The binder covers a largely helical, positively charged surface of a DUF1854 domain-containing protein, where arginines and a lysine lie among leucines and an aspartate, with strands and loops at the rim.

Target sequence: MSAEFTLVFDAYGKLVVTLADGTQHVGALVARAFPIATPDQCISILSAEGKELAWVESLNDLPANERDIVAQALQGREFMPEILRLDGVNSFSTPSVWRVQTNRGSAQLVLKGEEDIRRLSATRLIVADAHGVQFLIRDLPSLDRHTRKLLDRFL

Starting antibody Fv: VH: QVQLVQSGAEVKKPGASVKVSCKGSGYTFIKYYNHWVRQAPGQRLEWIGEIVYFWGSARYNQKFKGRVTLTVDISASTAYMELSSLRSEDTAVYYCAREDKELSGLDIWGQGTLVTVSS VL: DVVMTQSPLSLPVTPGEPASISCRSSQSLILNPGYDLLNWYLQKPGQSPQLLIYGASKRASGVPDRFSGSGSGTDFTLKISRVEAEDVGVYYCMQNLQYPFTFGQGTKVEIK

Structure prediction before any mutation:
Amino acid sequence: MSAEFTLVFDAYGKLVVTLADGTQHVGALVARAFPIATPDQCISILSAEGKELAWVESLNDLPANERDIVAQALQGREFMPEILRLDGVNSFSTPSVWRVQTNRGSAQLVLKGEEDIRRLSATRLIVADAHGVQFLIRDLPSLDRHTRKLLDRFL
Amino acid sequence: QVQLVQSGAEVKKPGASVKVSCKGSGYTFIKYYNHWVRQAPGQRLEWIGEIVYFWGSARYNQKFKGRVTLTVDISASTAYMELSSLRSEDTAVYYCAREDKELSGLDIWGQGTLVTVSS
Amino acid sequence: DVVMTQSPLSLPVTPGEPASISCRSSQSLILNPGYDLLNWYLQKPGQSPQLLIYGASKRASGVPDRFSGSGSGTDFTLKISRVEAEDVGVYYCMQNLQYPFTFGQGTKVEIK
């Protein structure tokens, strides 16, 4: 059986669906129709707006890559990329676009306001992107001077 | 009035330690980096280290080979520099200074503390 | 370590005339496009250093507008449009982008 779509989590942790015609939908969701009775069957793949993009009769019908991605999404865990350093910002005033290096590659995030930065502990920050993606800074004391000085402008 | 006031001059023998205090007033102490810079007679300014509460760590000029320790007492709005295993070449005026996060310059300096190391 | 090199090291001036001091770094000081971590300080005789310029070109609070900074990357200049008697002292450039922070040798400005 050929796949009607392909899936990937992008560097921001969002689910990206590519349909057979090449159309891409970023921020897709997955939902079980019968989460208790048939947890691995009858799964809908939805756009960010809630439109059904694809129907999965069974996880076992999917290629291994797509099956693993759907299984991860069904666990209800948000992907949380980890910021390793900031390469730069387009403005020191919010809204600001940050170029970052993450554990999943280079990414850009949009910081709407400084209130979207939350300190979780002595060593950890969360930065919430304008599109709802949360980025983790795991170890504040280890950040280089360049990253610290960029972050200082927003903290 | 924003200011940094340092402890008084010290005379020490080689091998001893010195601890210089720097009290900040007129501003929110924990929002600023605390730096230490020294100047030996006739020499250029030399950066010793920085400490800031938010980033949870101090950073040091490796020239001092672990002989320097920077601390802060937040409740007293006071930074401290301790320099151990003193040598005659450590004779200098020691300054504290603050760094504004947005300016990234040392905008307020203490008056300086002369530390003299002689036998 | 980033090496900071000032020129000239001694600058005798006549009051009312312009003065210019050069600072070169061994590495780029750009934090973000349009913002370099290069500072200028004046140490008047017997006093603590005072901040004149931060971010290569921005005047600190209370600094007269006869002082201006320019440059980016590795080459920087401090200019005094009209030197006054109170401007005598030693001028230092400093980088604070990379540890350890480093100062230039100093430029002694004095009245002829």

All structures and binding outcomes here are computed, not measured. Numbering is sequential along each chain. Binder residues are marked heavy-chain or light-chain, and unmarked residues are the target's.

In the heavy-chain W55S variant, the binder's predicted hold on the target is essentially unchanged. This CDR-H2 tryptophan lies against Leu140, Leu143, Arg148, Leu151 and Leu155 and hydrogen bonds to Asp152, whereas serine only grazes Thr123 and Pro141. Neighbouring heavy-chain Phe54 shifts onto Ala122 and Thr123, which may compensate. The starting design remains the incumbent, the best so far and the base for the next variant.

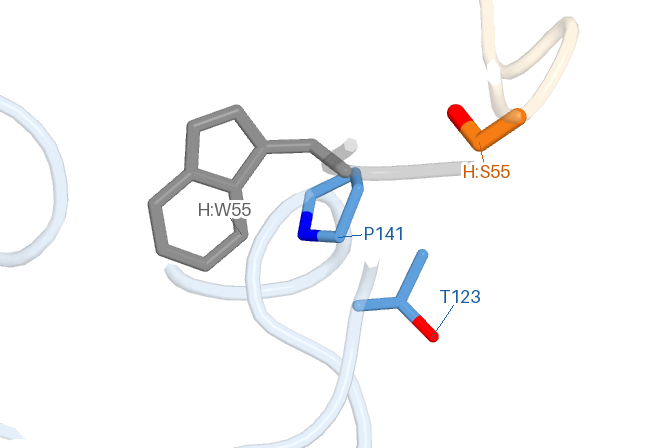
Heavy-chain W55S near Thr123 and Pro141, with the old side chain gray, the new one orange and target residues blue. Only one of the repeated predictions is pictured each time, with dashes for its possible hydrogen bonds; the discussion ignores those that don't recur across predictions.

Modeling suggests that, with heavy-chain Y33D and E99I, the binder loses much of its affinity. Heavy-chain Tyr33 in CDR-H1 hydrogen bonds to Asp152, and heavy-chain Glu99 in CDR-H3 forms salt bridges with Arg145 and Lys149. The variant cannot be placed reliably. Adding an acid near Asp152 and removing one from the basic patch could each hurt, and neither edit is kept.

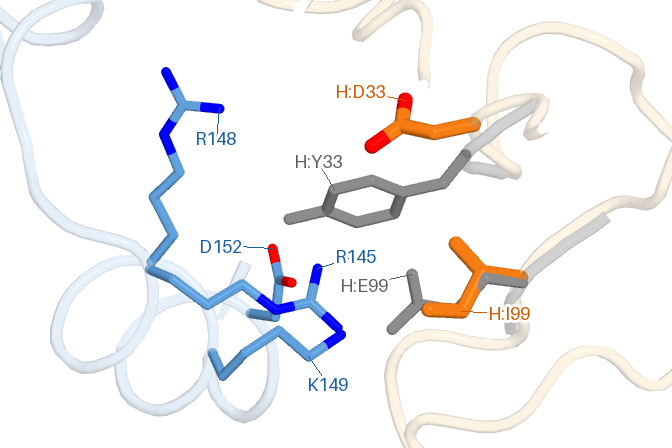
Heavy-chain Y33D and E99I, overlaid on the earlier pose, with Arg145, Arg148, Lys149 and Asp152.

Between the incumbent and the heavy-chain K101R variant, the better predicted binder is the variant. This CDR-H3 position keeps its backbone hydrogen bond to Lys149 and its packing against Asp152, but trades a hydrogen bond to the Leu155 backbone for a salt bridge with Asp152. Arginine's flat guanidinium group may meet that carboxylate better than lysine's amine does. K101R is carried forward.

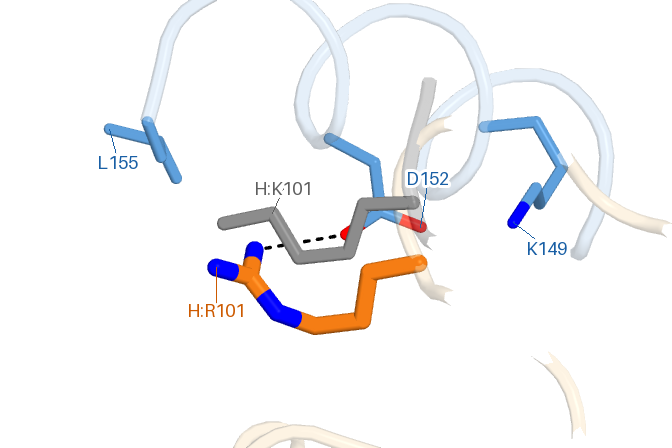
Heavy-chain K101R with Lys149, Asp152 and Leu155.

Once heavy-chain W55F is made, the modelled interaction is severely undermined. Phenylalanine cannot hydrogen bond to Asp152 and settles against Ala122, Leu140 and Pro141, while heavy-chain Phe54 and Ser57 lose hydrogen bonds to Arg119 and Arg148, respectively. The tolerated serine also gives up these bonds, so their loss alone does not explain the drop. Tryptophan stays.

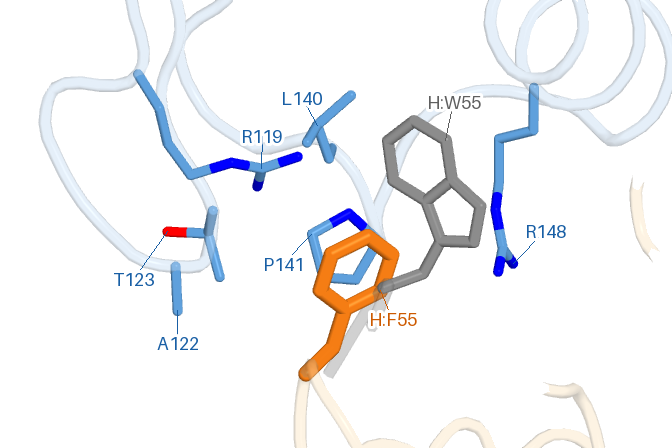
Heavy-chain W55F with Arg119, Ala122, Leu140, Pro141 and Arg148.

According to the model, heavy-chain V52Y likely diminishes binding sharply. This CDR-H2 valine only brushes Arg148, and tyrosine does no more than brush Asp152. Nearby, heavy-chain Ser57 loses its contacts with Pro141 and Arg148, suggesting that the larger ring disturbs the loop. The edit is dropped.

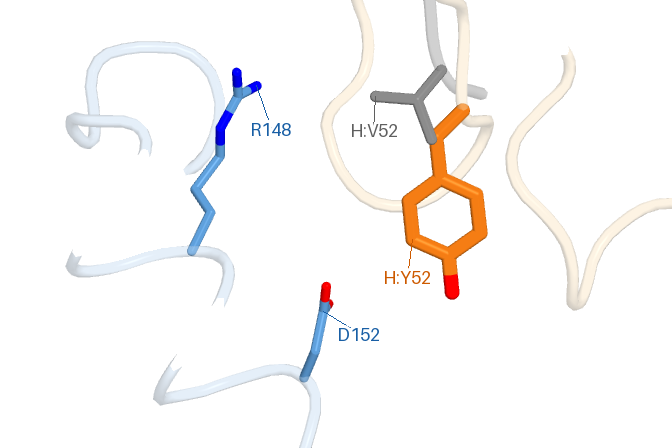
Heavy-chain V52Y with Arg148 and Asp152.

Once heavy-chain G56L and light-chain Y35N are introduced, the predicted interaction persists at about the same strength. The CDR-H2 leucine picks up packing against Ala122, while the CDR-L1 asparagine gives up most of tyrosine's contact with Phe92. These effects may cancel, or both may be small. The incumbent stands.

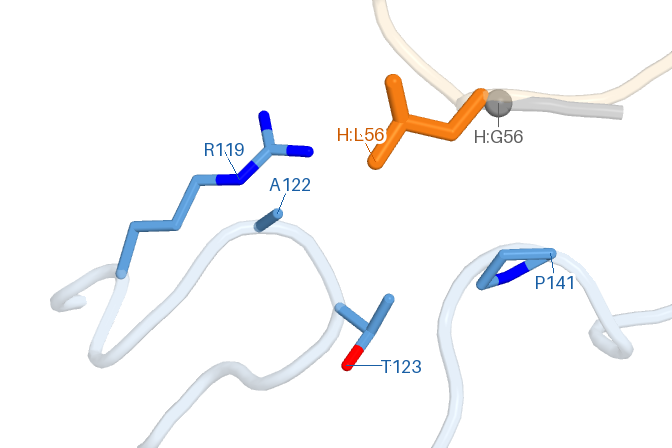
Heavy-chain G56L with Arg119, Ala122, Thr123 and Pro141.

In the heavy-chain E50G variant, the computed hold on the target is far weaker. The CDR-H2 glutamate pairs with both Arg145 and Arg148, and with glycine no dependable pose emerges. This single edit marks the glutamate as important, probably for its charge, though glycine may also loosen the backbone. Glutamate is retained.

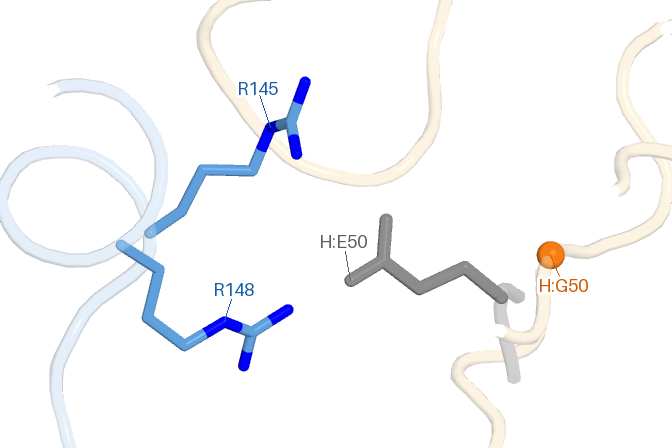
Heavy-chain E50G with Arg145 and Arg148.

Modeling suggests that heavy-chain Y33D on its own costs the binder affinity. Tyrosine's hydrogen bond to Asp152 disappears, and aspartate finds no stable partner. A short acid presumably cannot stand in for a long hydrogen-bond donor facing a carboxylate, and the edit is discarded.

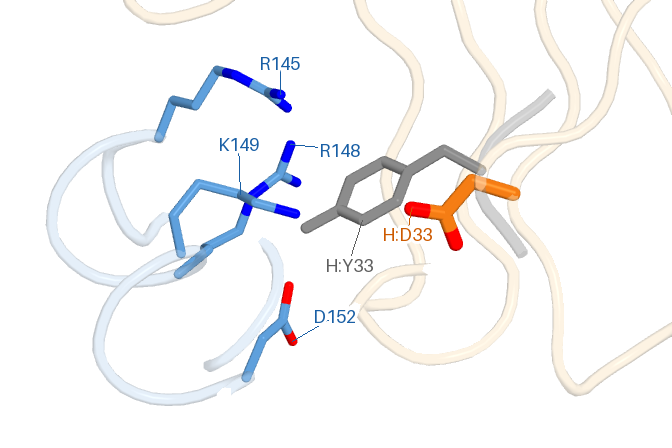
Heavy-chain Y33D with Arg145, Arg148, Lys149 and Asp152.

Of the incumbent and the heavy-chain G56W variant, neither is predicted to bind appreciably better. Tryptophan rests against Ala122 and Pro141, where glycine hardly reaches the target. As with leucine, extra contact at this edge seems to buy little, and glycine stays.

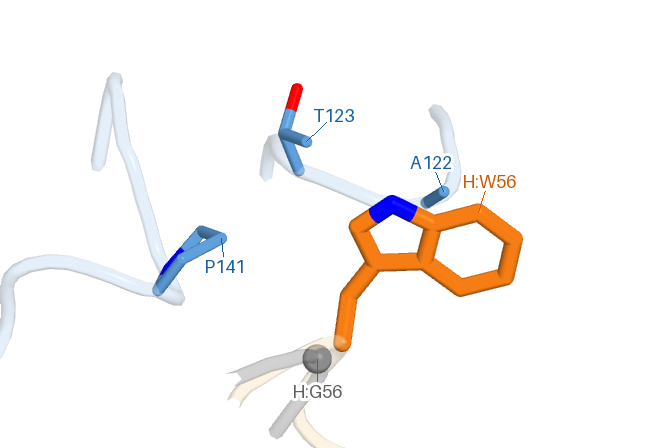
Heavy-chain G56W with Ala122, Thr123 and Pro141.

With heavy-chain D100W and light-chain N96E in place, the modelled interaction is weakened. The CDR-H3 position only skims Lys149 before and after. The CDR-L3 glutamate adds a salt bridge to Arg145, but heavy-chain Ser104 loses its hydrogen bond to Lys149. Arg145 already has two acidic partners, so another may offer little, though either edit could cause the loss. Both are dropped.

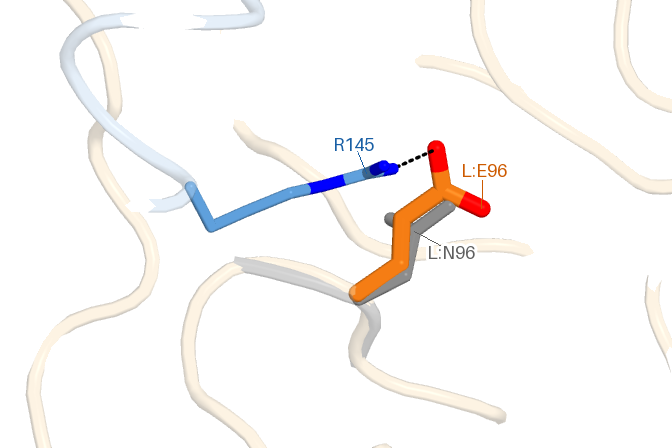
Light-chain N96E with Arg145.

The model indicates that heavy-chain Y33E with light-chain N96W likely reduces binding greatly. The glutamate reaches Lys149 but puts negative charge beside Asp152, which also loses its hydrogen bond from heavy-chain Trp55. The new light-chain tryptophan keeps the backbone bond to Arg145. Repulsion is a plausible cause, although added bulk may contribute, and the incumbent stays.

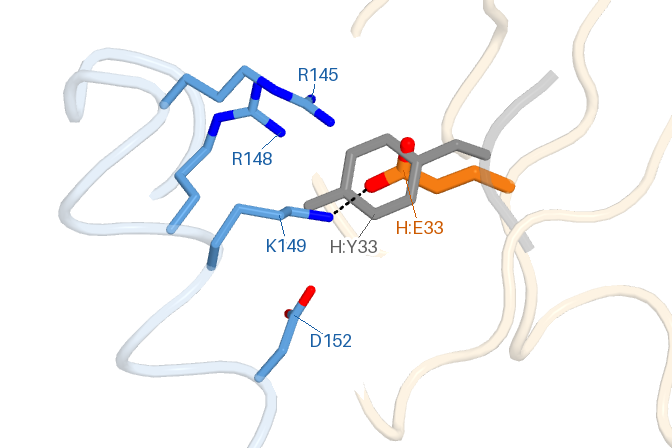
Heavy-chain Y33E with Arg145, Arg148, Lys149 and Asp152.

Once heavy-chain E50Q and E99T are introduced, the predicted interaction weakens drastically. Both replacements are polar but neutral, so they cannot reproduce the salt bridges to Arg145, Arg148 and Lys149, and the model finds no trustworthy arrangement. Polarity alone appears insufficient at one or both positions. Neither edit is kept.

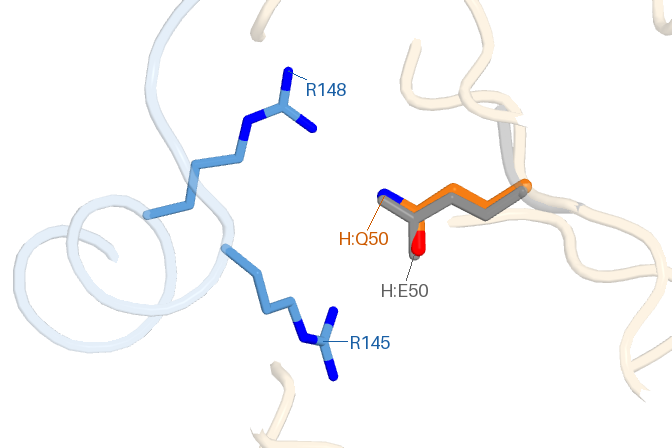
Heavy-chain E50Q, overlaid on the earlier pose, with Arg145 and Arg148.

In the variant combining heavy-chain W55Y and light-chain N96S, the predicted hold is stronger. Tyrosine covers fewer leucines than tryptophan, but still lies against Leu140, Leu143 and Arg148, preserves the Asp152 hydrogen bond and adds one to the Arg148 backbone. Serine keeps the backbone bond to Arg145 and adds one through its hydroxyl. Either edit may supply the gain, and both are carried forward.

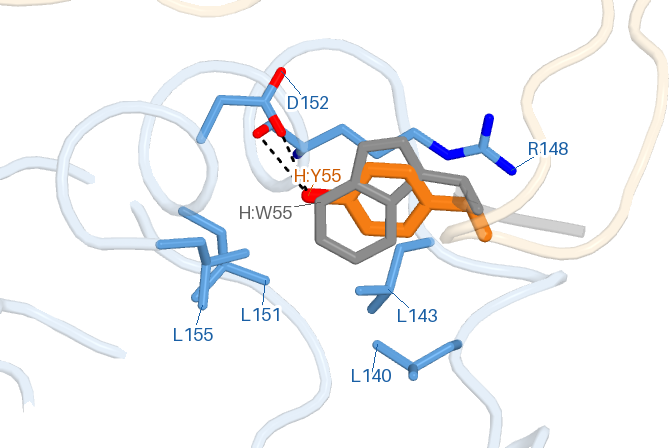
Heavy-chain W55Y with Leu140, Leu143, Arg148, Leu151, Asp152 and Leu155.

Modeling suggests that, upon heavy-chain Y55F, the binder loses a great deal of affinity. Removing just the hydroxyl eliminates the hydrogen bonds to Asp152 and the Arg148 backbone. The ring exchanges Leu143 for Pro141, and heavy-chain Phe54 again loses its bond to Arg119. Both phenylalanine variants suggest that a ring here needs a polar anchor, whereas small serine may let the loop adapt. Tyrosine stays.

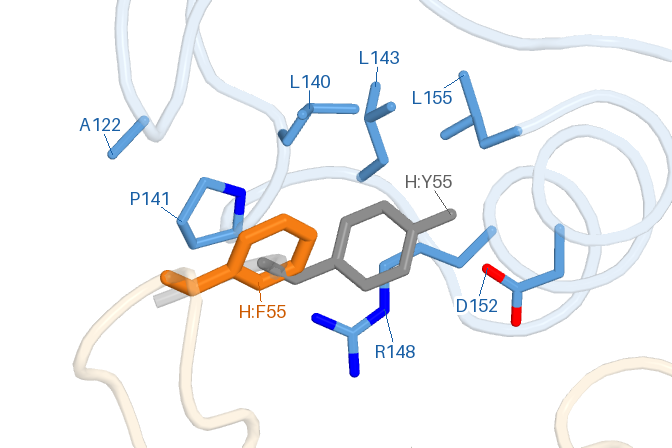
Heavy-chain Y55F with Leu140, Pro141, Leu143, Arg148 and Asp152.

The best design overall carries heavy-chain W55Y and K101R with light-chain N96S, and is predicted to bind far better than the starting Fv.

Final sequence: VH: QVQLVQSGAEVKKPGASVKVSCKGSGYTFIKYYNHWVRQAPGQRLEWIGEIVYFYGSARYNQKFKGRVTLTVDISASTAYMELSSLRSEDTAVYYCAREDRELSGLDIWGQGTLVTVSS VL: DVVMTQSPLSLPVTPGEPASISCRSSQSLILNPGYDLLNWYLQKPGQSPQLLIYGASKRASGVPDRFSGSGSGTDFTLKISRVEAEDVGVYYCMQSLQYPFTFGQGTKVEIK

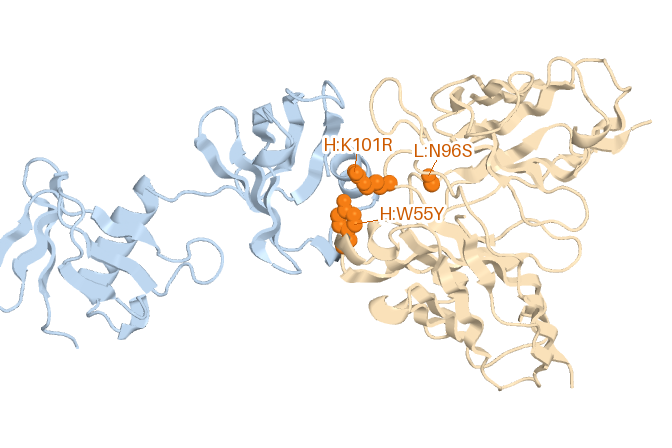
The final complex, with the target pale blue, the binder pale orange and the edited side chains as orange spheres.

Against this target, the predictions favor acids at heavy-chain 50 and 99, facing Arg145, Arg148 and Lys149. Around Asp152 they favor hydrogen-bond donors: tyrosine at heavy-chain 33, arginine at heavy-chain 101, and tyrosine or tryptophan at heavy-chain 55, where the ring also meets the leucines. The arginine's salt bridge is absent from the final model, although its packing persists, so the source of its advantage is uncertain. A small hydroxyl side chain at light-chain 96 suits Arg145, at least alongside heavy-chain Tyr55.

The predictions argue against removing the acidic pair, placing an acid at heavy-chain 33, crowding heavy-chain 52 or using phenylalanine at heavy-chain 55. Added bulk at heavy-chain 56 brings no evident benefit.